# Nanobody substitutions at the interface with a YhcG N-terminal domain-containing protein

## The starting design

The target was a YhcG N-terminal domain-containing protein from Chromatiaceae, possibly a single domain of it, and the binder was a 117-residue nanobody. All structures and effects on binding were computed rather than measured.

Target sequence: MSEPNDLNDAPDRLLGELRGMITDAREQLAQTANAALTMLYWNLGSRLHREILGEKRAEYGTQIVAAVGRQLSGWLGSAFSEENLWRMIQFAEAFSSKPRRLTRR

Starting binder sequence: QVQLVESGGGLVQAGGSLRLSCAASGITLSSLINAWYRQDPGKQRALVARIFMKGSIYYDDSVKGRFTISRDNAKNTVHLQMNSLKPEDTAVYYCNAFDYREKTHYWGQGTQVTVSS

Modelled complex:
């Protein structure tokens, strides 16, 4: 901390406090967005897992995830590619009852 | 070279039990979707049980409570414990492994299960 009577010290300390407030708010927004995306990916994976789990035809899982991935990635971007949908299925299987407090309380 | 080899089939009386085994080489079963299928003469293969990569399991309604699918990762094998067998369980049973990354299904040669009344 510099000498208390310098005007430069007051702006630097004020700027540090304001920067801290902004950084904290941005981090909270990122955490909220990450939680929402996690829940989305779990829900997508869960629905696809149910679609495939009891399907009698052996090739159905290959065909449906590929078709959905092609259409979703074309509409909504590469985050929903076939490869990522399979990752979401694995994620949903790992947390099949309830991933990390995503259920309502 | 990927190979799945079934064993444990045979003739058994109704009410009896059999344990089918599927030994894999050239692939790691725990990273794949594994299943047992059955085939009746003149029909398509039908799903009996499936186990996913993380261990979630599905059973056809006709075998729930009687059959148990399991995977032994150390031995790279999948099993089907078949209890309380009925004559309608008579079929050729096939081991299946699905590699979703290669989009490939691997099949064994099948093992005959015959349940006499």
């Amino acid at each position: 901390m510099s000498e208390p009577n310098d005007l430069n010290d007051a702006p630097d300390r004020l700027l540090g406090e304001l920067r801290g407030m902004i950084t904290d708010a941005r981090e909270q927004l990122a955490q909220t967005a990450n939680a929402a995306l996690t829940m989305l990916y779990w829900n997508l994976g869960s629905r696809l897992h149910r679609e495939i789990l009891g399907e009698k035809r052996a090739e159905y899982g290959t065909q449906i995830v590929a078709a959905v991935g092609r259409q979703l990635s074309g509409w909504l971007g590469s985050a929903f590619s076939e490869e990522n949908l399979w990752r979401m299925i694995q994620f949903a299987e790992a947390f099949s009852s309830k991933p990390r407090r995503l259920t309502r309380r | 070279q990927v190979q799945l080899v079934e064993s444990g089939g045979g003739l058994v009386q109704a009410g009896g039990s059999l344990r089918l085994s599927c030994a894999a080489s050239g692939i790691t079963l725990s990273s794949l979707i594994n299943a047992w299928y059955r085939q009746d003469p003149g029909k398509q293969r039908a799903l009996v049980a499936r186990i996913f990569m993380k261990g979630s399991i599905y059973y056809d309604d006709s075998v729930k409570g009687r059959f148990t699918i399991s995977r032994d990762n150390a031995k790279n094998t999948v099993h089907l414990q078949m209890n309380s067998l009925k004559p309608e369980d008579t079929a050729v049973y096939y081991c299946n492994a699905f590699d979703y990354r290669e989009k490939t299904h691997y099949w064994g040669q099948g093992t005959q299960v015959t349940v006499s009344s």

Residues are numbered sequentially along each chain, not by an antibody scheme.

The binder's CDR2 lay against helical target residues, including His49, Leu53 and Glu93, and its Arg50 reached the backbone where the target's Gly54–Ala58 loop begins. Binder framework residues Tyr37, Leu47 and Trp107 rested against that loop. CDR3 spanned the target's Thr62, Glu82, Trp86 and Gln90, while Ile33 of CDR1 also touched Trp86. Each mutant was built on the running best, initially this design, and compared with it.

## The target loop and the Trp86 surface

R50W replaced the binder arginine that hydrogen-bonded to the backbone of target Ile52, Leu53 and Glu55. In the prediction, the variant looked like a worse binder than the running best. It could not be placed reliably on the target, perhaps because an indole cannot reproduce the several hydrogen bonds that a guanidinium group offers to backbone carbonyls.

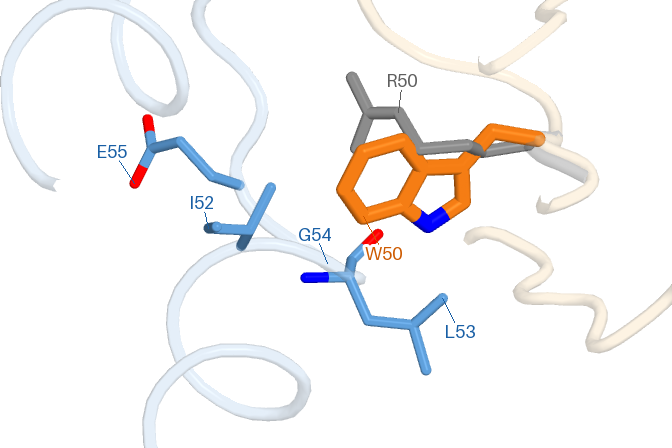
R50W overlaid on the earlier pose near target Ile52 to Glu55, with the old side chain gray, the new one orange and target residues blue. Dashes in these pictures mark polar contacts in a single prediction; the text goes by what most predictions agree on, which may be fewer bonds.

Y100W changed a CDR3 tyrosine that lay against target Trp86 and Gln90 and hydrogen-bonded to the latter. Relative to the running best, it strengthened the predicted association and was carried forward. The tryptophan kept both neighbors and also reached target Glu83. Its larger ring probably covered enough extra helix surface to outweigh the lost hydrogen bond.

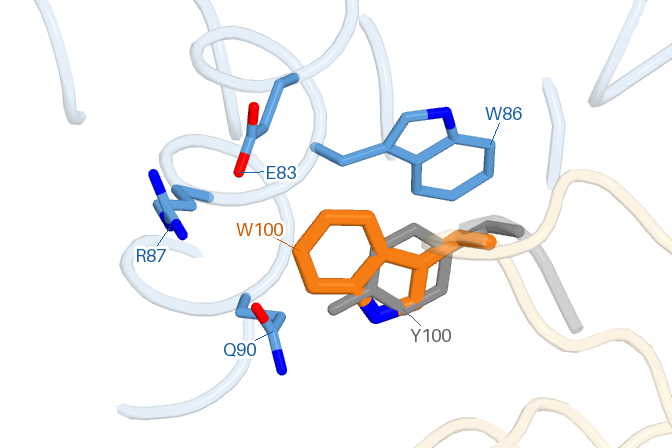
Y100W beside target Glu83, Trp86, Arg87 and Gln90.

R50E reversed the charge of binder Arg50, now bonded to the backbone of target Leu53 and Glu55. With it introduced, binding was expected to weaken greatly. No dependable pose emerged, consistent with a carboxylate being unable to donate hydrogen bonds to carbonyl oxygens.

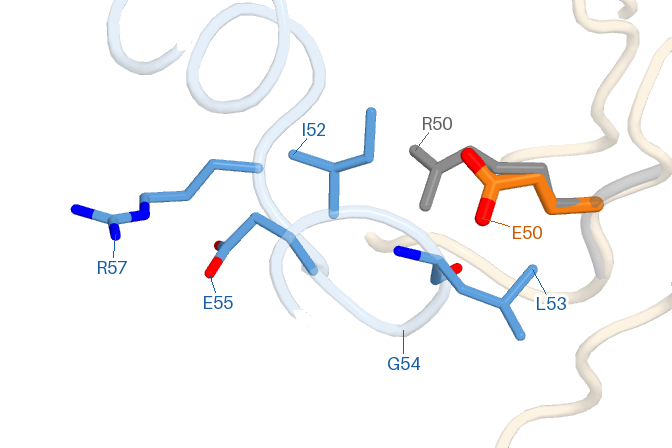
R50E overlaid on the earlier pose near target Leu53, Gly54 and Glu55.

## The His49–Glu93 site and its surroundings

S56M/F98L altered two binder residues: Ser56, which hydrogen-bonded to target His49 and Glu93, and Phe98, which contacted target Thr62 and Trp86. The prediction was for a much poorer binder, and the mutant's position on the target was uncertain. Exchanging a small hydroxyl-bearing residue for methionine was a plausible cause, but the two effects could not be separated.

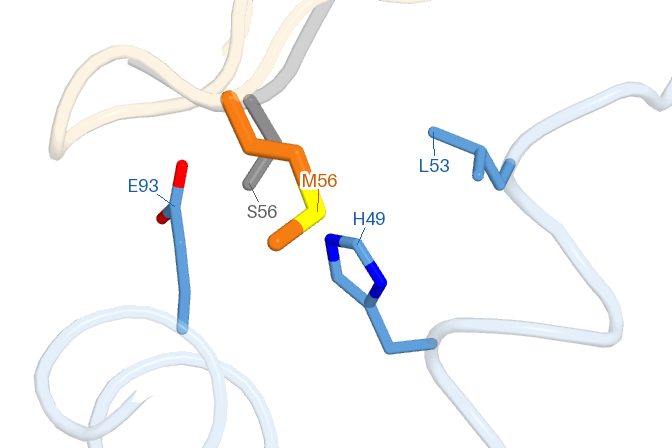
The S56M substitution near target His49, Leu53 and Glu93.

S56A removed only the hydroxyl of that serine, which bridged target His49 and Glu93. Engineered into the running best, it loosened the modeled binding and left no well-defined pose. Because alanine adds no bulk, the loss pointed to the hydrogen bonds themselves.

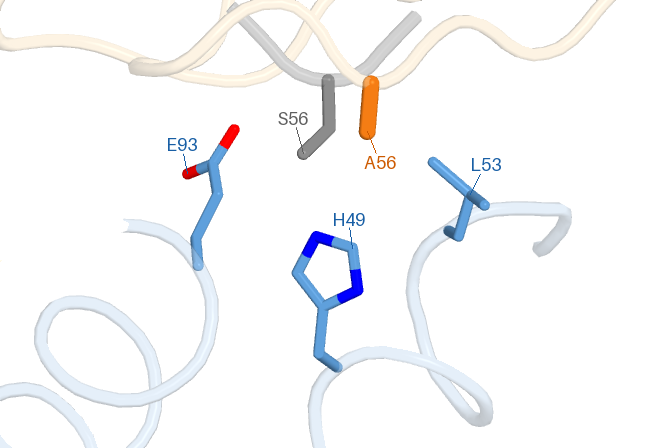
S56A near target His49, Leu53 and Glu93.

R50W/R101Y replaced both the binder's backbone-binding Arg50 and its Arg101, which sat near the like-charged target Arg87. The variant looked like a far worse binder in the model and could not be positioned with confidence. Any relief of charge repulsion apparently failed to compensate for losing Arg50, although the tyrosine may have carried its own cost.

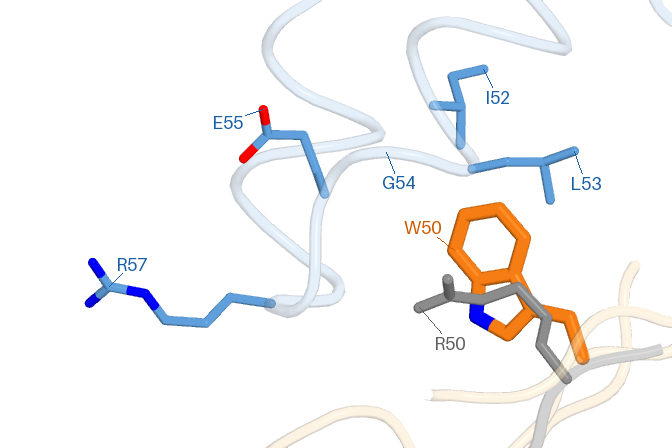
The R50W substitution near target Ile52 to Glu55 and Arg57.

Y58F removed the hydroxyl from a CDR2 tyrosine resting against target Leu53 and Gly54. It did not appreciably alter the computed association and was not kept. Phenylalanine made the same contacts, suggesting that the ring did the work.

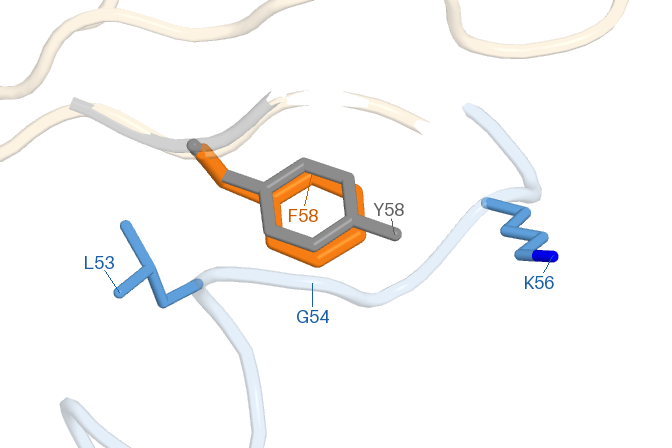
Y58F beside target Leu53, Gly54 and Lys56.

## CDR3 at Thr62 and CDR2 along Leu53

F98N put a small polar residue in place of the binder ring that contacted target Thr62 and Trp86. Binding was predicted to improve, and this mutant became the running best. Asn98 gave up the Trp86 contact but hydrogen-bonded to Thr62, and binder Tyr37 gained hydrogen bonds to the backbone of target Lys56 and Ala58. The smaller side chain may have let the framework settle closer to the loop.

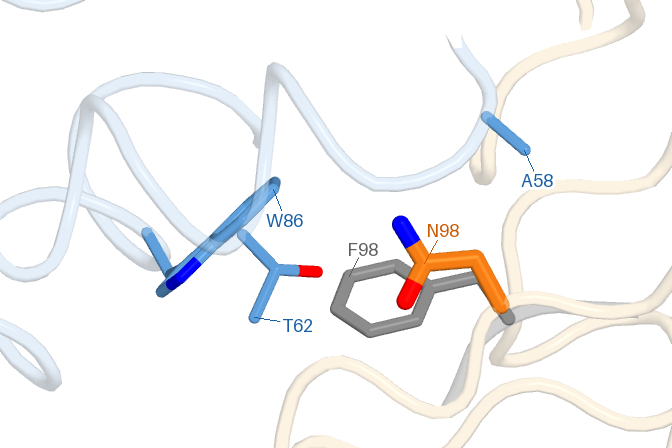
F98N among target Ala58, Thr62 and Trp86.

S56A/Y58Q removed the binder hydroxyl that bound target His49 and Glu93, together with the ring that covered target Leu53 and Gly54. The result was likely a much poorer binder, according to the model, which found no reliable pose. S56A had already been unfavorable alone, and losing the ring may have compounded the effect.

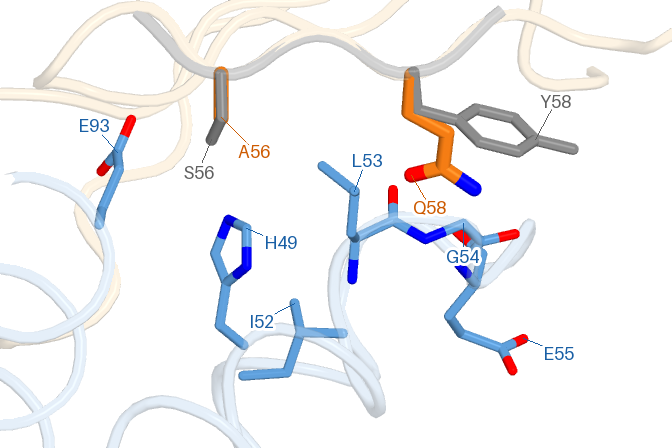
S56A/Y58Q overlaid on the earlier pose near target His49, Leu53, Gly54 and Glu93.

F52M/G55D changed two CDR2 residues. Phe52 contacted target His49, Ile52, Leu53, Ile89 and Glu93, while Gly55 hydrogen-bonded to Glu93 through its backbone. The pair tightened the predicted binding and was carried forward. Met52 retained only His49, Ile52 and Leu53, and Asp55 kept the backbone bond. However, binder Met53 gained contacts with target Trp86 and Ile89, and binder Lys54 with target Gln90. A flexible methionine may have allowed CDR2 to seat better, although this mutant alone could not assign the credit.

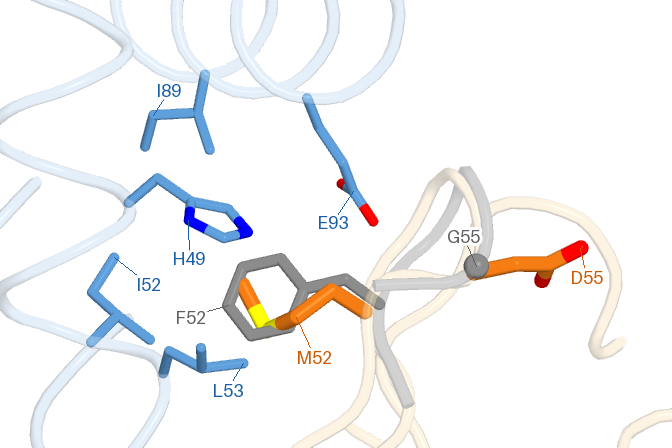
F52M/G55D near target His49, Ile52, Leu53, Ile89 and Glu93.

## CDR1 and the CDR2 turn

S31D added a charge at a CDR1 position that had no persistent target contact. The variant looked like neither a better nor a worse binder in the prediction and was set aside. The aspartate only grazed target Gln90, so the position was probably too peripheral to matter.

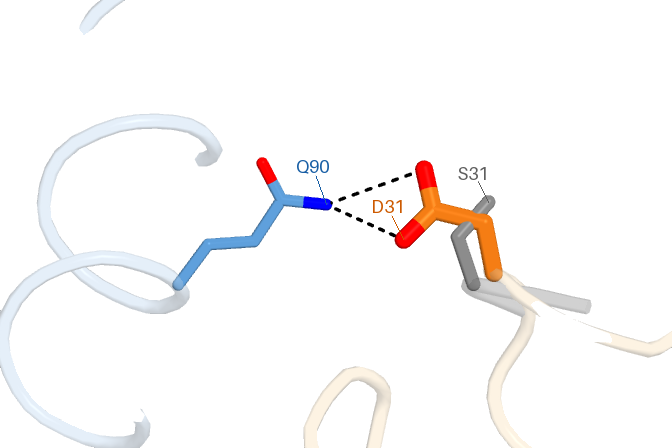
S31D near target Gln90.

D55L made binder position 55, whose backbone bonded to target Glu93, hydrophobic. Relative to the running best, it sharply weakened the modeled association. The backbone bond survived, but binder Met53 lost target Ile89 and binder Lys54 lost target Gln90. Glycine and aspartate adopt tight-turn conformations more readily than leucine, which may have distorted the turn.

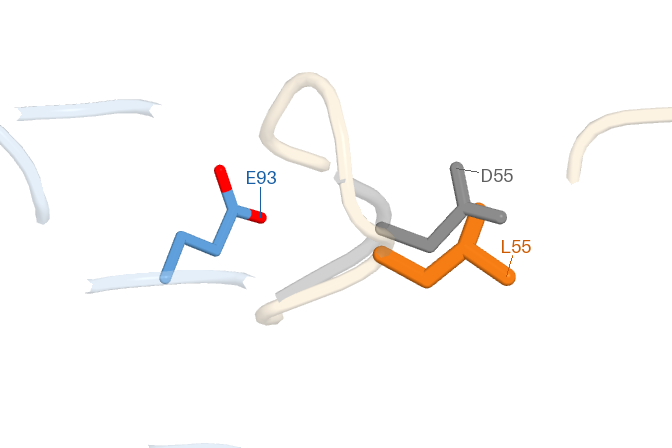
D55L beside target Glu93.

Y58F was tested on the updated binder, where Tyr58 still lay against target Leu53 and Gly54. Binding was expected to stay about the same, and tyrosine was retained. The contacts were again unchanged, supporting a dispensable hydroxyl.

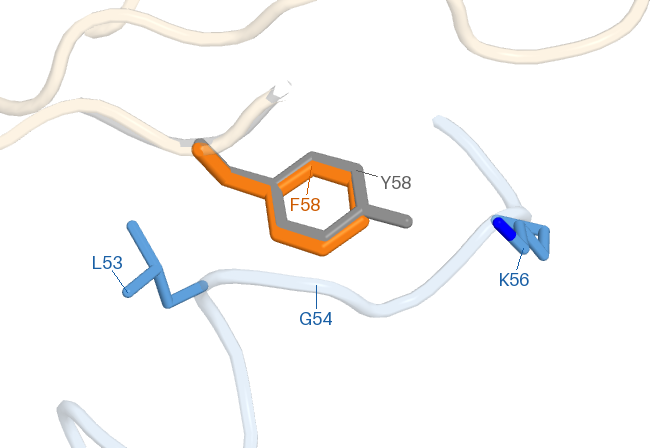
Y58F with target Leu53, Gly54 and Lys56.

K54H replaced a binder lysine that ran along target Gln90, Glu93 and Ala94 and bonded to Glu93 through its backbone. The model indicated a far poorer binder, with no trustworthy placement. A short, mostly neutral ring probably could not match the reach of lysine or its positive charge near Glu93.

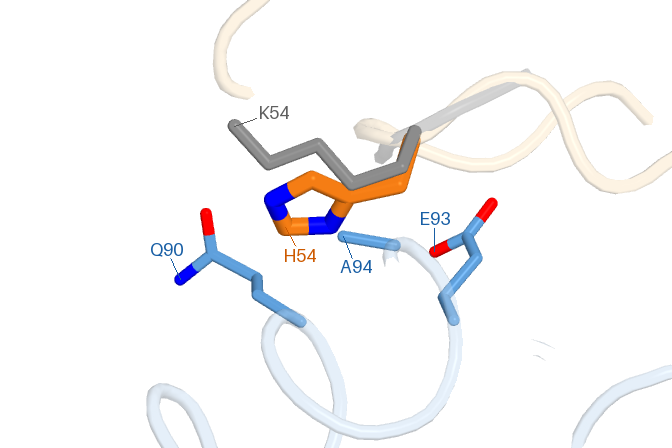
K54H overlaid on the earlier pose near target Gln90, Glu93 and Ala94.

D55G restored the binder's original glycine at the position whose backbone bound target Glu93. Engineered into the running best, it preserved the computed binding, and Asp55 stayed in place. The backbone bond persisted. With the aspartate side chain apparently contributing little, the earlier gain from F52M/G55D was most likely due to Met52.

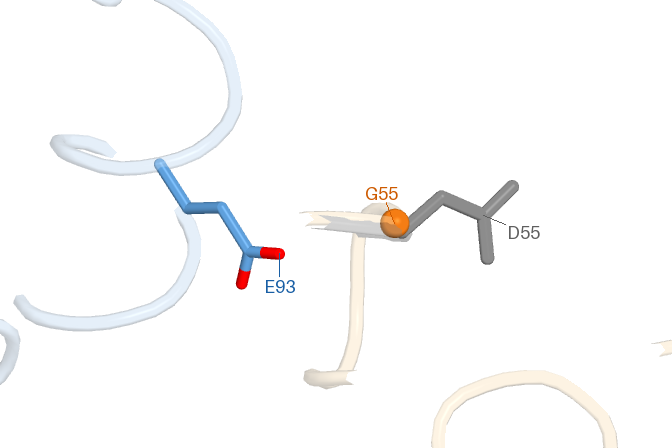
D55G beside target Glu93.

## CDR3 near Arg87 and CDR2 at the target loop

R101P removed the binder's positive charge near target Arg87. In the prediction, the variant looked on par with the running best and was not adopted. Proline made no lasting target contact, so the apparent repulsion had probably cost little.

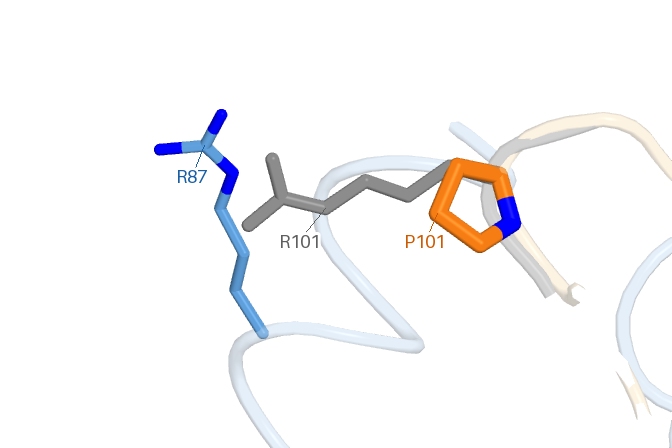
R101P near target Arg87.

N98D/R101T exchanged the binder amide bonded to target Thr62 for a carboxylate and again removed the charge near target Arg87. It greatly weakened the predicted association. Asp98 still bonded to Thr62, Thr101 made no stable contact, and binder Arg50 gained a bond to the backbone of target Ile52. However, binder Tyr37 lost both hydrogen bonds to the target loop, and binder Met53 lost target Ile89. Since position 101 had tolerated proline, a poorly accommodated charge at 98 was the likelier cause, though neither substitution was tested alone.

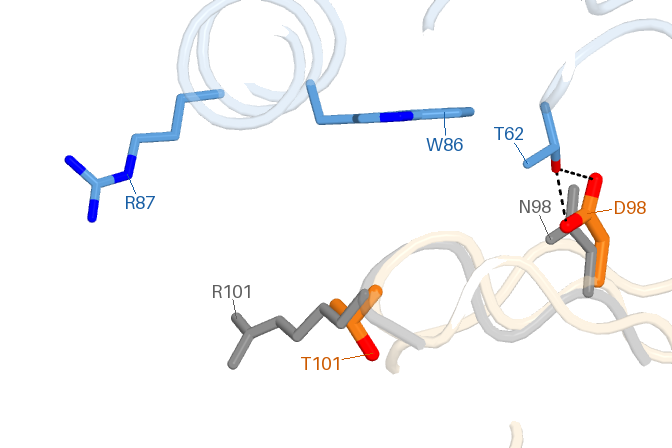
N98D/R101T near target Thr62, Trp86 and Arg87.

R50N placed a shorter, neutral hydrogen-bond donor where binder Arg50 bound the backbone of target Leu53 and Glu55. With it introduced, binding was expected to weaken greatly. Asn50 only brushed Leu53 and Gly54. Binder Leu47 gained a contact with target Gly54, but Tyr37 lost its bond to target Lys56 and Met53 its contact with target Ile89. Asparagine appeared too short to anchor the loop.

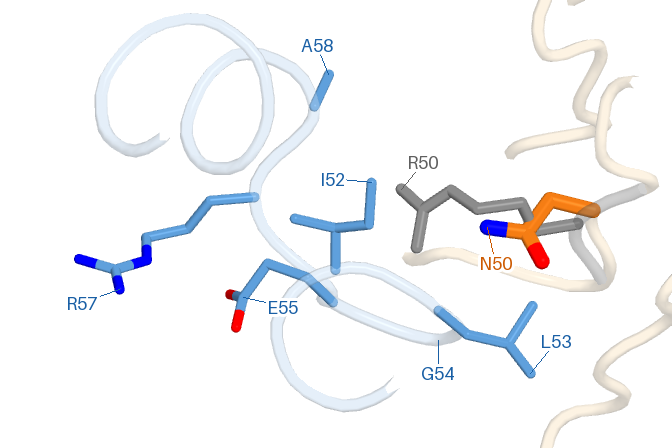
R50N near target Ile52 to Glu55, Arg57 and Ala58.

R50I put a branched hydrophobic residue at the same backbone-binding position. This was likely a far poorer binder, by prediction, and its pose was unresolved. Like the other replacements, isoleucine presumably lacked arginine's combination of length, charge and hydrogen-bond donors.

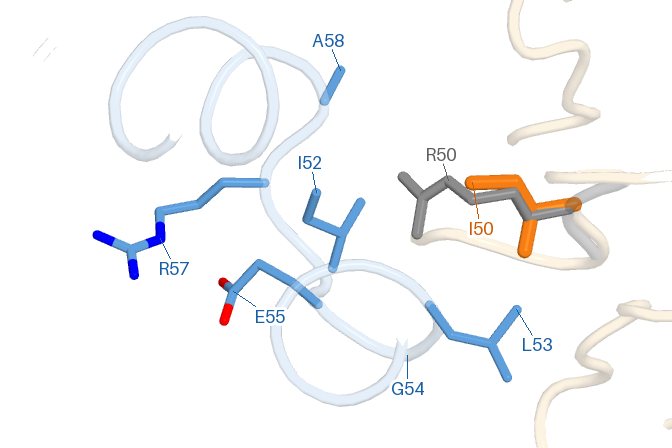
R50I overlaid on the earlier pose near target Ile52 to Glu55, Arg57 and Ala58.

## The resulting interface

The best design overall carried F52M/G55D/F98N/Y100W. It was predicted to bind far better than the starting design, although its modeled interface was only moderately confident.

Final binder sequence: QVQLVESGGGLVQAGGSLRLSCAASGITLSSLINAWYRQDPGKQRALVARIMMKDSIYYDDSVKGRFTISRDNAKNTVHLQMNSLKPEDTAVYYCNANDWREKTHYWGQGTQVTVSS

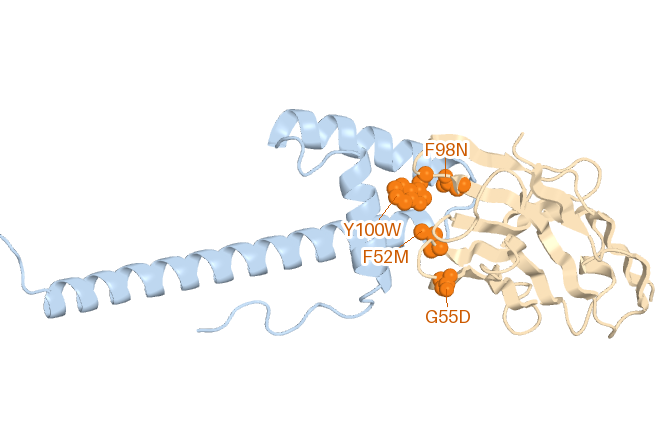
The final complex, with the target pale blue, the binder pale orange and side chains that differ from the start shown as orange spheres.

The predictions favored two polar anchors in CDR2: Arg50 for the backbone of target Leu53 and Glu55, and Ser56 for target His49 and Glu93. Around them, they favored flexible methionine at binder position 52, a long lysine at 54, glycine or aspartate at 55, and an aromatic ring at 58 over target Leu53 and Gly54. In CDR3, they favored tryptophan at 100 against target Trp86 and Gln90, and a small neutral amide at 98 for target Thr62, which came with hydrogen bonds from binder Tyr37 to the target loop.

Binder positions 31 and 101 offered little to gain in the single substitutions tested. The predictions argued against replacing Arg50, removing the Ser56 hydroxyl, placing histidine at 54 or leucine at 55 and, less certainly, introducing a negative charge at 98.